Interviewer: The target is the F subunit of a vacuolar H+-transporting two-sector ATPase from Synergistaceae: MDIRNHKGIGALGDYESVLPFQAIGLDTVVVSSEDGDDEVLNAIRKFRTGNYAILFVTEAIYAKFRDVLDEVNDAEDLTVVPMPGIGGSMGLGMQSIRKCVERAVGMDIFAVQ

The starting nanobody, numbered sequentially, is: QVQLVEYGGGSVQAGGYLRLSCVASGSNFIFNIMGWYRQAPGKERELVASILSDGDADYADSVKGRFTISRDNAKNTVYLQMNSLKPEDTAVYYCAALRIGSRVTRYWGQGTQVTVSS

Predicted complex (target, then binder):
């Protein structure tokens, strides 16, 4: 039996939006909605197959790839959480990002077992 | 090497109170989430209460209004104040803590027995 004790938590989106998540220690992949579809789909596949529990995705990426990301959520192996984009707007504070991540982990990992 | 140790378990009559504590040692970081589970004989382990690093807490419906979770980040300690205890609260209570990094790491205590007599 393959025992995996640690699930990953990732973030996918534009550089400015994922940087705070990287600073917390999450695995991040920088893409934009202007990248080719294959680059974004490959990033999504990386998180689907990499023993991850939660993937934060910018709203812009989520909107463009909604069908794929909704299918990922429906499969229930990986929870995809849209995050507000912070590119081109006032950024969220680090405390707000930490709180968002802790709430998602609390609901999907800590509470569930 | 991280260790979680529970204190404060024991026997008490219904309507009584107990305060559990759980001290983490061997870490130089603040856990993102701490909490308490319990497991009664023949039953599945269930989450009782959880608390985020900023003190934001959540509770199982069966203990709301009776139990209060709190934490002291400077001491890496989490507490569970249990009031108005019922025989149904009889269980082994386990401390749990979780660190978020590129991977999530969960730590468990050894458990402490709480027995509530009618």
């Amino acid at each position: 039996m393959d025992i995996r004790n640690h699930k990953g938590i990732g973030a996918l989106g534009d550089y400015e939006s994922v940087l705070p998540f990287q600073a917390i220690g999450l695995d991040t992949v920088v893409v934009s909605s202007e990248d080719g579809d294959d680059e974004v789909l490959n990033a999504i596949r990386k998180f689907r197959t990499g023993n991850y529990a939660i993937l934060f995705v910018t709203e812009a990426i989520y909107a463009k790839f909604r069908d794929v990301l909704d299918e990922v959520n429906d499969a229930e192996d990986l929870t995809v959480v849209p995050m507000p984009g912070i590119g081109g707007s006032m950024g969220l504070g680090m405390q707000s990002i930490r709180k968002c991540v802790e709430r998602a982990v609390g609901m999907d990992i800590f509470a569930v077992q | 090497q991280v260790q979680l140790v529970e204190y404060g378990g024991g026997s008490v009559q219904a309507g009584g109170y107990l305060r559990l504590s759980c001290v983490a040692s061997g870490s130089n970081f603040i856990f993102n989430i701490m909490g308490w589970y319990r497991q009664a004989p023949g039953k599945e382990r269930e989450l009782v209460a959880s608390i985020l690093s900023d003190g934001d807490a959540d509770y199982a419906d069966s203990v709301k209004g009776r139990f209060t979770i709190s934490r002291d980040n400077a001491k890496n300690t989490v507490y569970l104040q249990m009031n108005s205890l019922k025989p149904e609260d009889t269980a082994v209570y386990y401390c749990a803590a979780l660190r978020i990094g590129s991977r999530v790491t969960r730590y468990w205590g050894q458990g402490t027995q709480v027995t509530v007599s009618s």

Designer: All structures and binding effects here are computed, and none is measured.

Interviewer: The first mutant has R103Y and T105S in the binder's CDR3. What happens?

Designer: Binder Arg103 lies against target His6 and Gly8 and hydrogen-bonds to the Gly50 and Asn51 backbone; Thr105 touches His6. Predicted affinity falls. Both new residues only graze the target, so lost contact probably explains it.

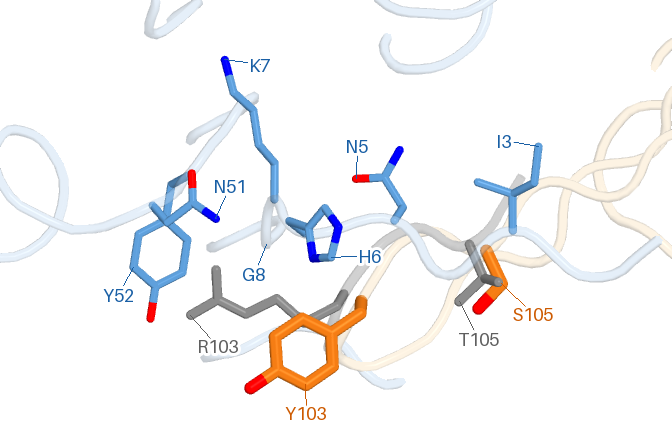
R103Y and T105S near target His6, Gly8 and Asn51, with old side chains gray, new ones orange and target residues blue. Each close-up shows one of several predicted models, with close polar atoms joined by dashes; only those that persist from model to model count as bonds in the text.

Interviewer: What about N32D in CDR1 with R106N in CDR3?

Designer: Asn32 hydrogen-bonds to target Glu102, and Arg106 to the target backbone at Ile109 and Phe110. The pair is computed to be unfavorable, and no reliable pose emerges. Aspartate might repel Glu102, though either replacement could be responsible.

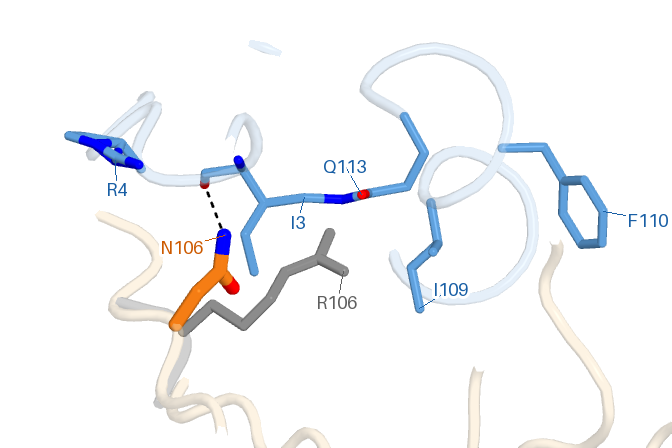
R106N near target Ile109 and Phe110.

Interviewer: And R106V alone?

Designer: It removes those same bonds to Ile109 and Phe110. Predicted affinity rises, making this the best design so far. Valine merely brushes target Ile3 and Asn5, so the contacts don't explain the gain.

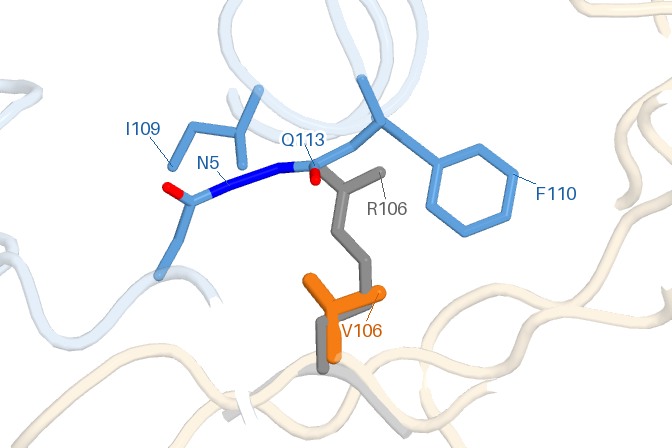
R106V near target Asn5, Ile109 and Phe110.

Interviewer: From there, R103Y with V106R?

Designer: Binder Arg103 rests along target His6 to Gly8 and bonds to the Asn51 backbone; Val106 has little contact. The mutant is predicted to bind much more weakly. Arg106 reaches target Ile109 again, but Tyr103 keeps only His6. Undoing the valine and losing arginine's reach probably both matter.

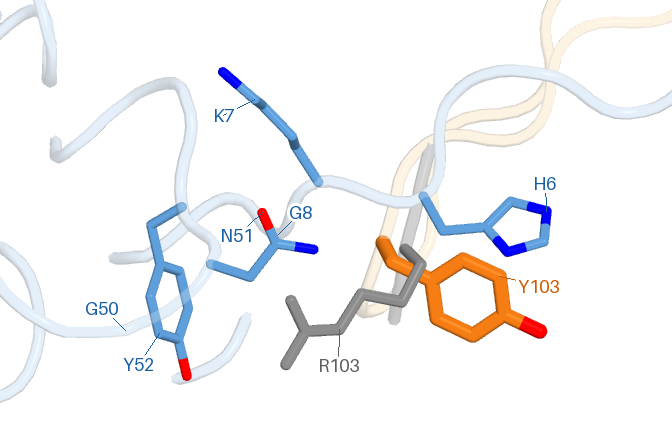
R103Y near target His6, Lys7, Gly8 and Asn51.

Interviewer: What does L52H do in CDR2?

Designer: Leu52 sits against Lys99 and Glu102 on a target helix. Predicted affinity falls sharply, leaving no dependable pose. Leucine likely suits the carbon stems of those side chains better than a rigid, polar ring does.

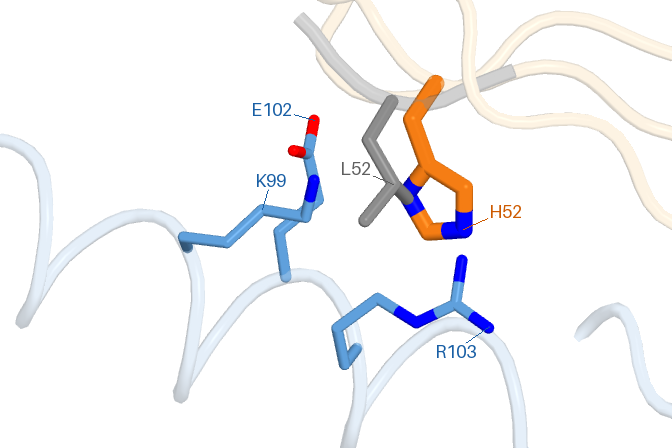
L52H near target Lys99, Glu102 and Arg103.

Interviewer: How about I33F in CDR1 with D54Y in CDR2?

Designer: Ile33 contacts target Val105 and Phe110, while Asp54 forms a salt bridge with target Lys99. Together they are computed to be highly unfavorable, and the pose becomes uncertain. Crowding or the lost charge could be the cause.

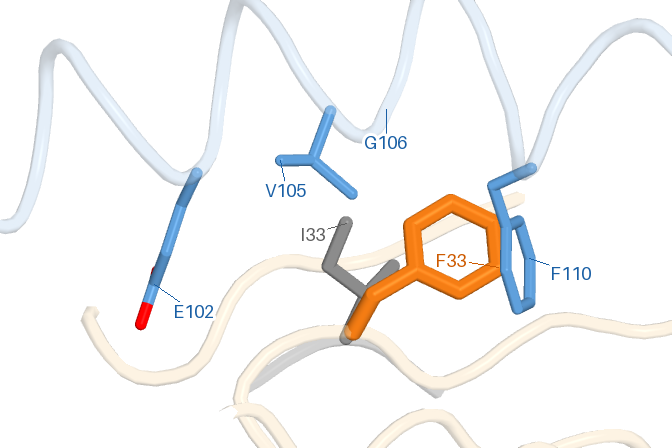
I33F, overlaid on the earlier pose, near target Val105 and Phe110.

Interviewer: Suppose L52H comes with L98W and V104I in CDR3?

Designer: Leu52 touches target Lys99 and Glu102, and Leu98 touches Val105 and Phe110. Val104 pairs its backbone with target Lys7 and contacts Ile9 and Ile109. Predicted affinity drops steeply, with no trustworthy pose. L52H does that alone, so this says little about the other two.

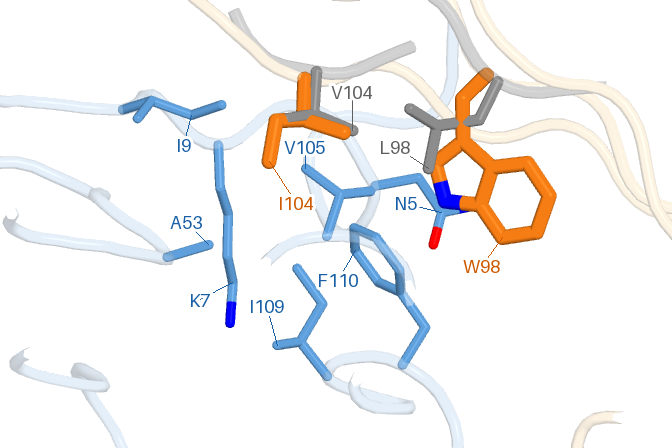
V104I and L98W near target Lys7, Ile9, Val105 and Ile109.

Interviewer: And L98G, G101T and R103K, all in CDR3?

Designer: Leu98 covers target Val105 and Phe110, Gly101 skims Gly25, and binder Arg103 follows the His6 strand. Far weaker binding is predicted, without a settled pose. Glycine gives up hydrophobic surface and lysine offers fewer hydrogen bonds, but their effects can't be separated.

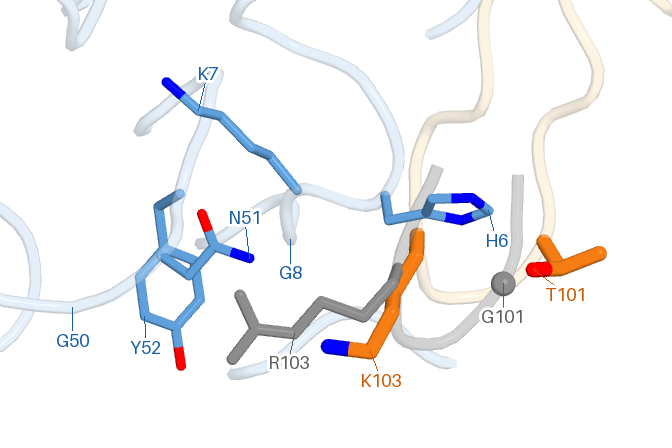
R103K and G101T near target His6, Gly8 and Asn51.

Interviewer: What of I33A with R103Y and V106R?

Designer: Ile33 meets target Val105 and Phe110, binder Arg103 meets the His6 strand, and Val106 hardly engages. The combination is computed to be very unfavorable. Unlike R103Y with V106R alone, it yields no clear pose, suggesting that Ile33 helps seat the binder.

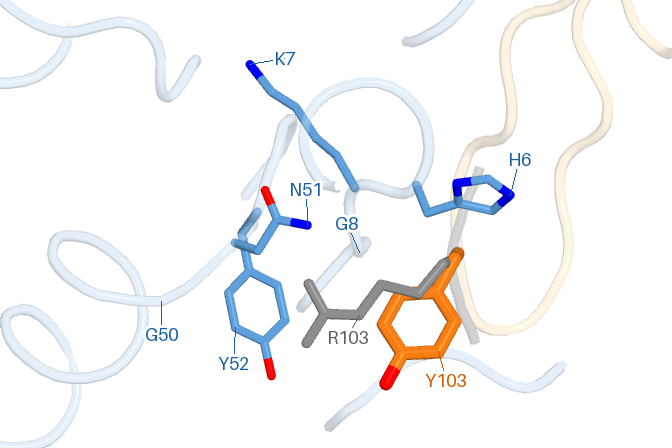
R103Y near target His6, Lys7 and Asn51.

Interviewer: Next, D56Y in CDR2 with R103S?

Designer: Asp56 forms salt bridges with the target's Lys99 and Arg103, while the binder's own Arg103 reaches Asn51. Predicted affinity falls a long way, and the placement is unreliable. Tyrosine lacks the charge and serine the length, so both may contribute.

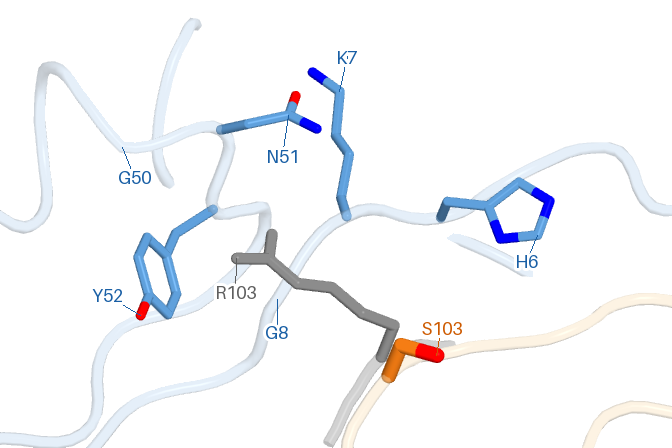
R103S, overlaid on the earlier pose, near target His6, Gly8 and Asn51.

Interviewer: What does S53N do in CDR2?

Designer: Ser53 hydrogen-bonds to target Glu102 through both backbone and side chain. This mutant is predicted to bind far more weakly and has no convincing pose. The short hydroxyl probably fits a geometry that the longer amide cannot.

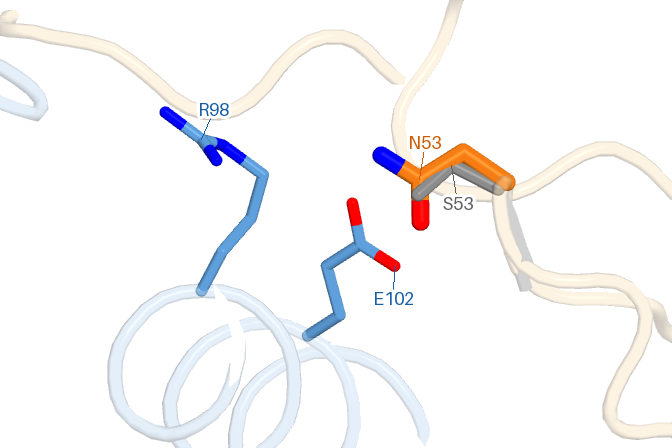
S53N, overlaid on the earlier pose, near target Arg98 and Glu102.

Interviewer: And S50H in CDR2 with S102F in CDR3?

Designer: Ser50 touches target Phe110, and Ser102 lies loosely near Gly25 and Asp27. Predicted affinity falls greatly. His50 meets target Gly106 and Phe102 meets Asp27, but binder Leu47, Ala96 and Arg103 all lose contacts. The added bulk may displace the binder.

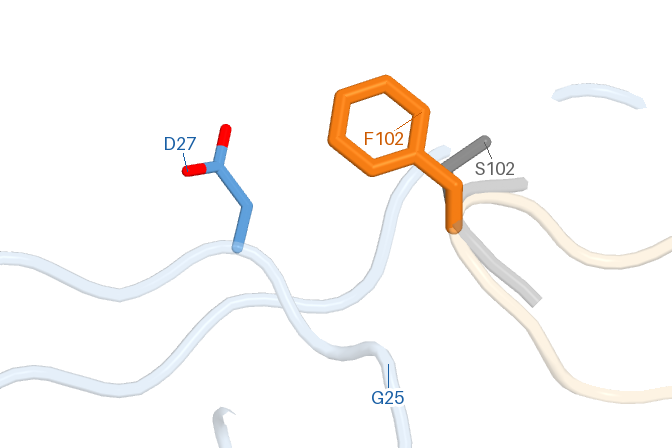
S102F near target Gly25 and Asp27.

Interviewer: What about I33R?

Designer: Ile33 nestles against target Val105 and Phe110. The replacement is computed to be strongly unfavorable, with no credible pose. Burying a charge on that hydrophobic patch is the likely cost.

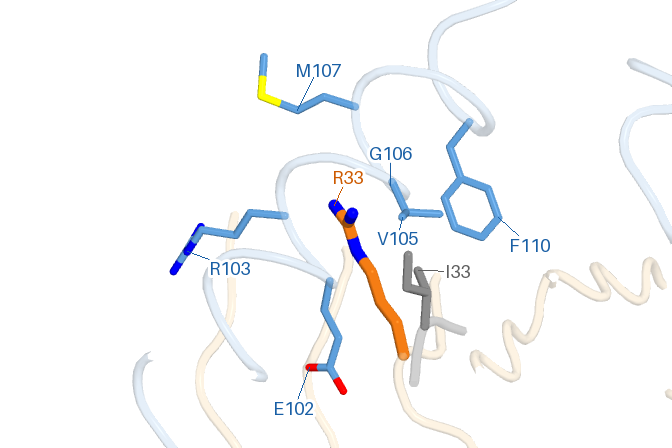
I33R near target Val105, Gly106 and Phe110.

Interviewer: How do D54E, L98W and V104I fare together?

Designer: Asp54 pairs with target Lys99, Leu98 contacts Val105 and Phe110, and Val104 lies along Lys7 and Ile9. The mutant is predicted to bind more tightly and becomes the best design so far.

Glu54 keeps the salt bridge. Trp98 rests on target Ile109 and bonds to the Ile3 backbone. Ile104 adds backbone pairing with target His6 and touches Arg4, Ile9 and Val105. Binder Leu47 gains contacts, while Ile33 and Tyr37 leave target Phe110. Larger hydrophobic side chains may fill the space between strand and helix better, though no replacement is isolated.

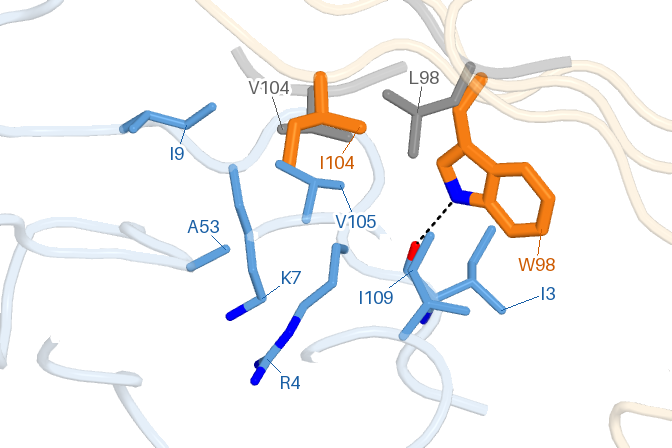
V104I and L98W near target Ile3, Ile9, Val105 and Ile109.

Interviewer: On that design, D56N with V106R?

Designer: Asp56 has a salt bridge to target Arg103; Val106 now touches Ile3 and Asn5, bonding to the latter through its backbone. Predicted affinity rises, so this is the best design so far.

Asn56 scarcely touches target Arg103, which pairs with Glu54 instead. Arg106 bonds to target Asn5 through backbone and side chain, and binder Arg103 gains a bond to His6. Arginine may suit position 106 now that it faces Asn5, but D56N could share the credit.

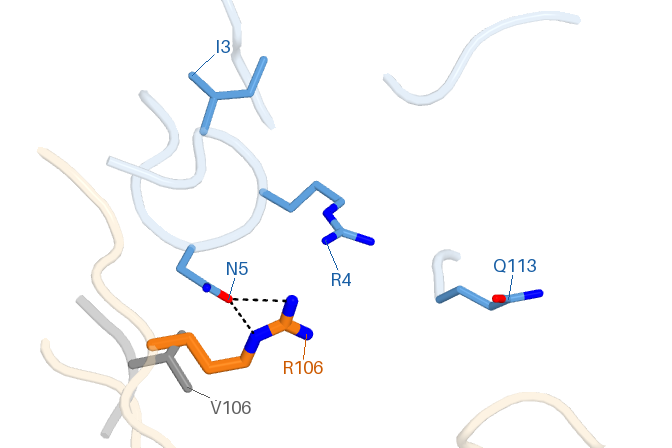
V106R near target Ile3, Arg4 and Asn5.

Interviewer: Then S102D with R106S?

Designer: Ser102 sits lightly by target Ile9, Gly25 and Leu26, and Arg106 holds Asn5. Predicted affinity plunges, and no firm pose remains. Serine may be too short for Asn5, or the aspartate may repel nearby target Asp27.

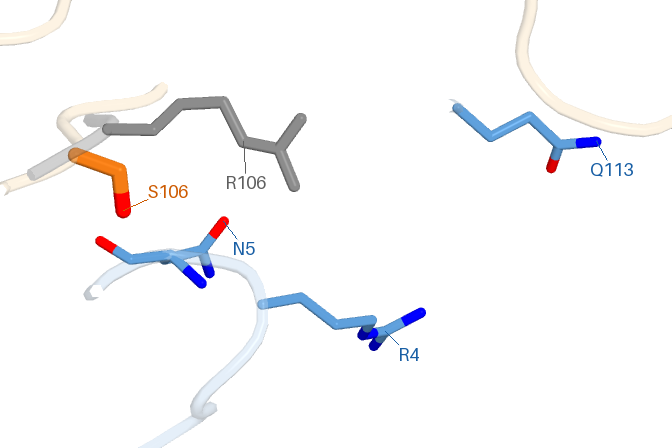
R106S, overlaid on the earlier pose, near target Arg4 and Asn5.

Interviewer: And D58T in CDR2 with S102R?

Designer: Asp58 touches target Phe110, while Ser102 makes only glancing contact. Much weaker binding is predicted. Thr58 keeps Phe110 and Arg102 forms a salt bridge with target Asp27, but binder Arg103 and Thr105 lose their hydrogen bonds to His6. The new bridge may pull CDR3 off that strand.

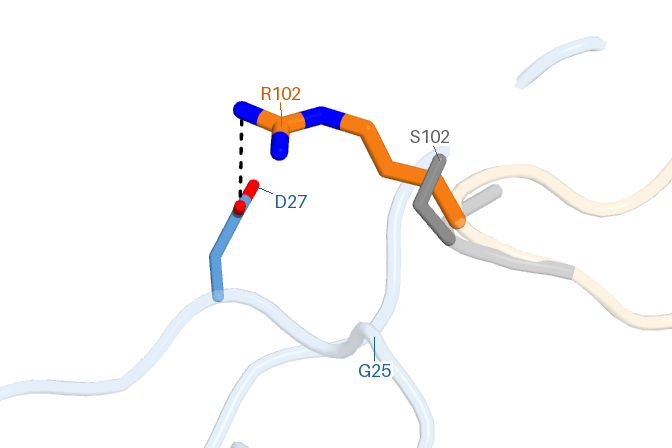
S102R near target Gly25 and Asp27.

Interviewer: Which design is best overall?

Designer: The one carrying D54E, D56N, L98W and V104I, with Arg106 restored. It is predicted to bind far more tightly than the start, with a confidently modelled interface: QVQLVEYGGGSVQAGGYLRLSCVASGSNFIFNIMGWYRQAPGKERELVASILSEGNADYADSVKGRFTISRDNAKNTVYLQMNSLKPEDTAVYYCAAWRIGSRITRYWGQGTQVTVSS

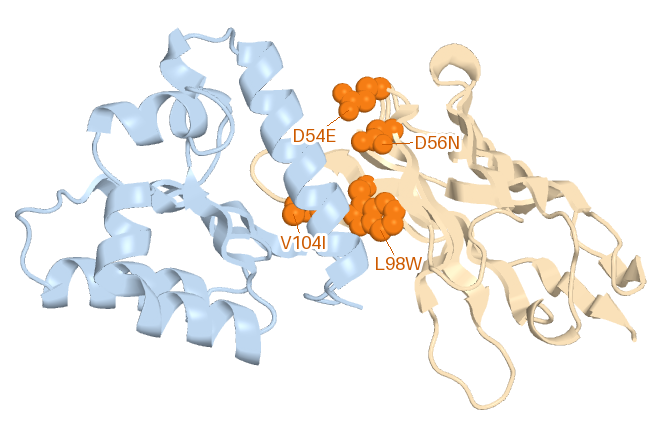
The final complex, with the target pale blue, the binder pale orange and side chains differing from the start as orange spheres.

Interviewer: What does this target want from a binder?

Designer: The predictions favor hydrophobic side chains at binder positions 33, 47, 98, 100 and 104, covering target Ile9, Val105, Ile109 and Phe110. They favor a CDR3 backbone paired with the target from Asn5 to Lys7, supported by hydrogen bonds from binder Arg103, Thr105 and Arg106, although the preference at 106 depends on its surroundings. Against the target's Glu102 and Arg103, they favor Leu52, a small hydroxyl at 53 and an acid at 54.

They argue against arginine at 33, histidine at 52 and asparagine at 53. Replacing binder Arg103 or Ser102 also looks best avoided, though that evidence comes only from combined replacements.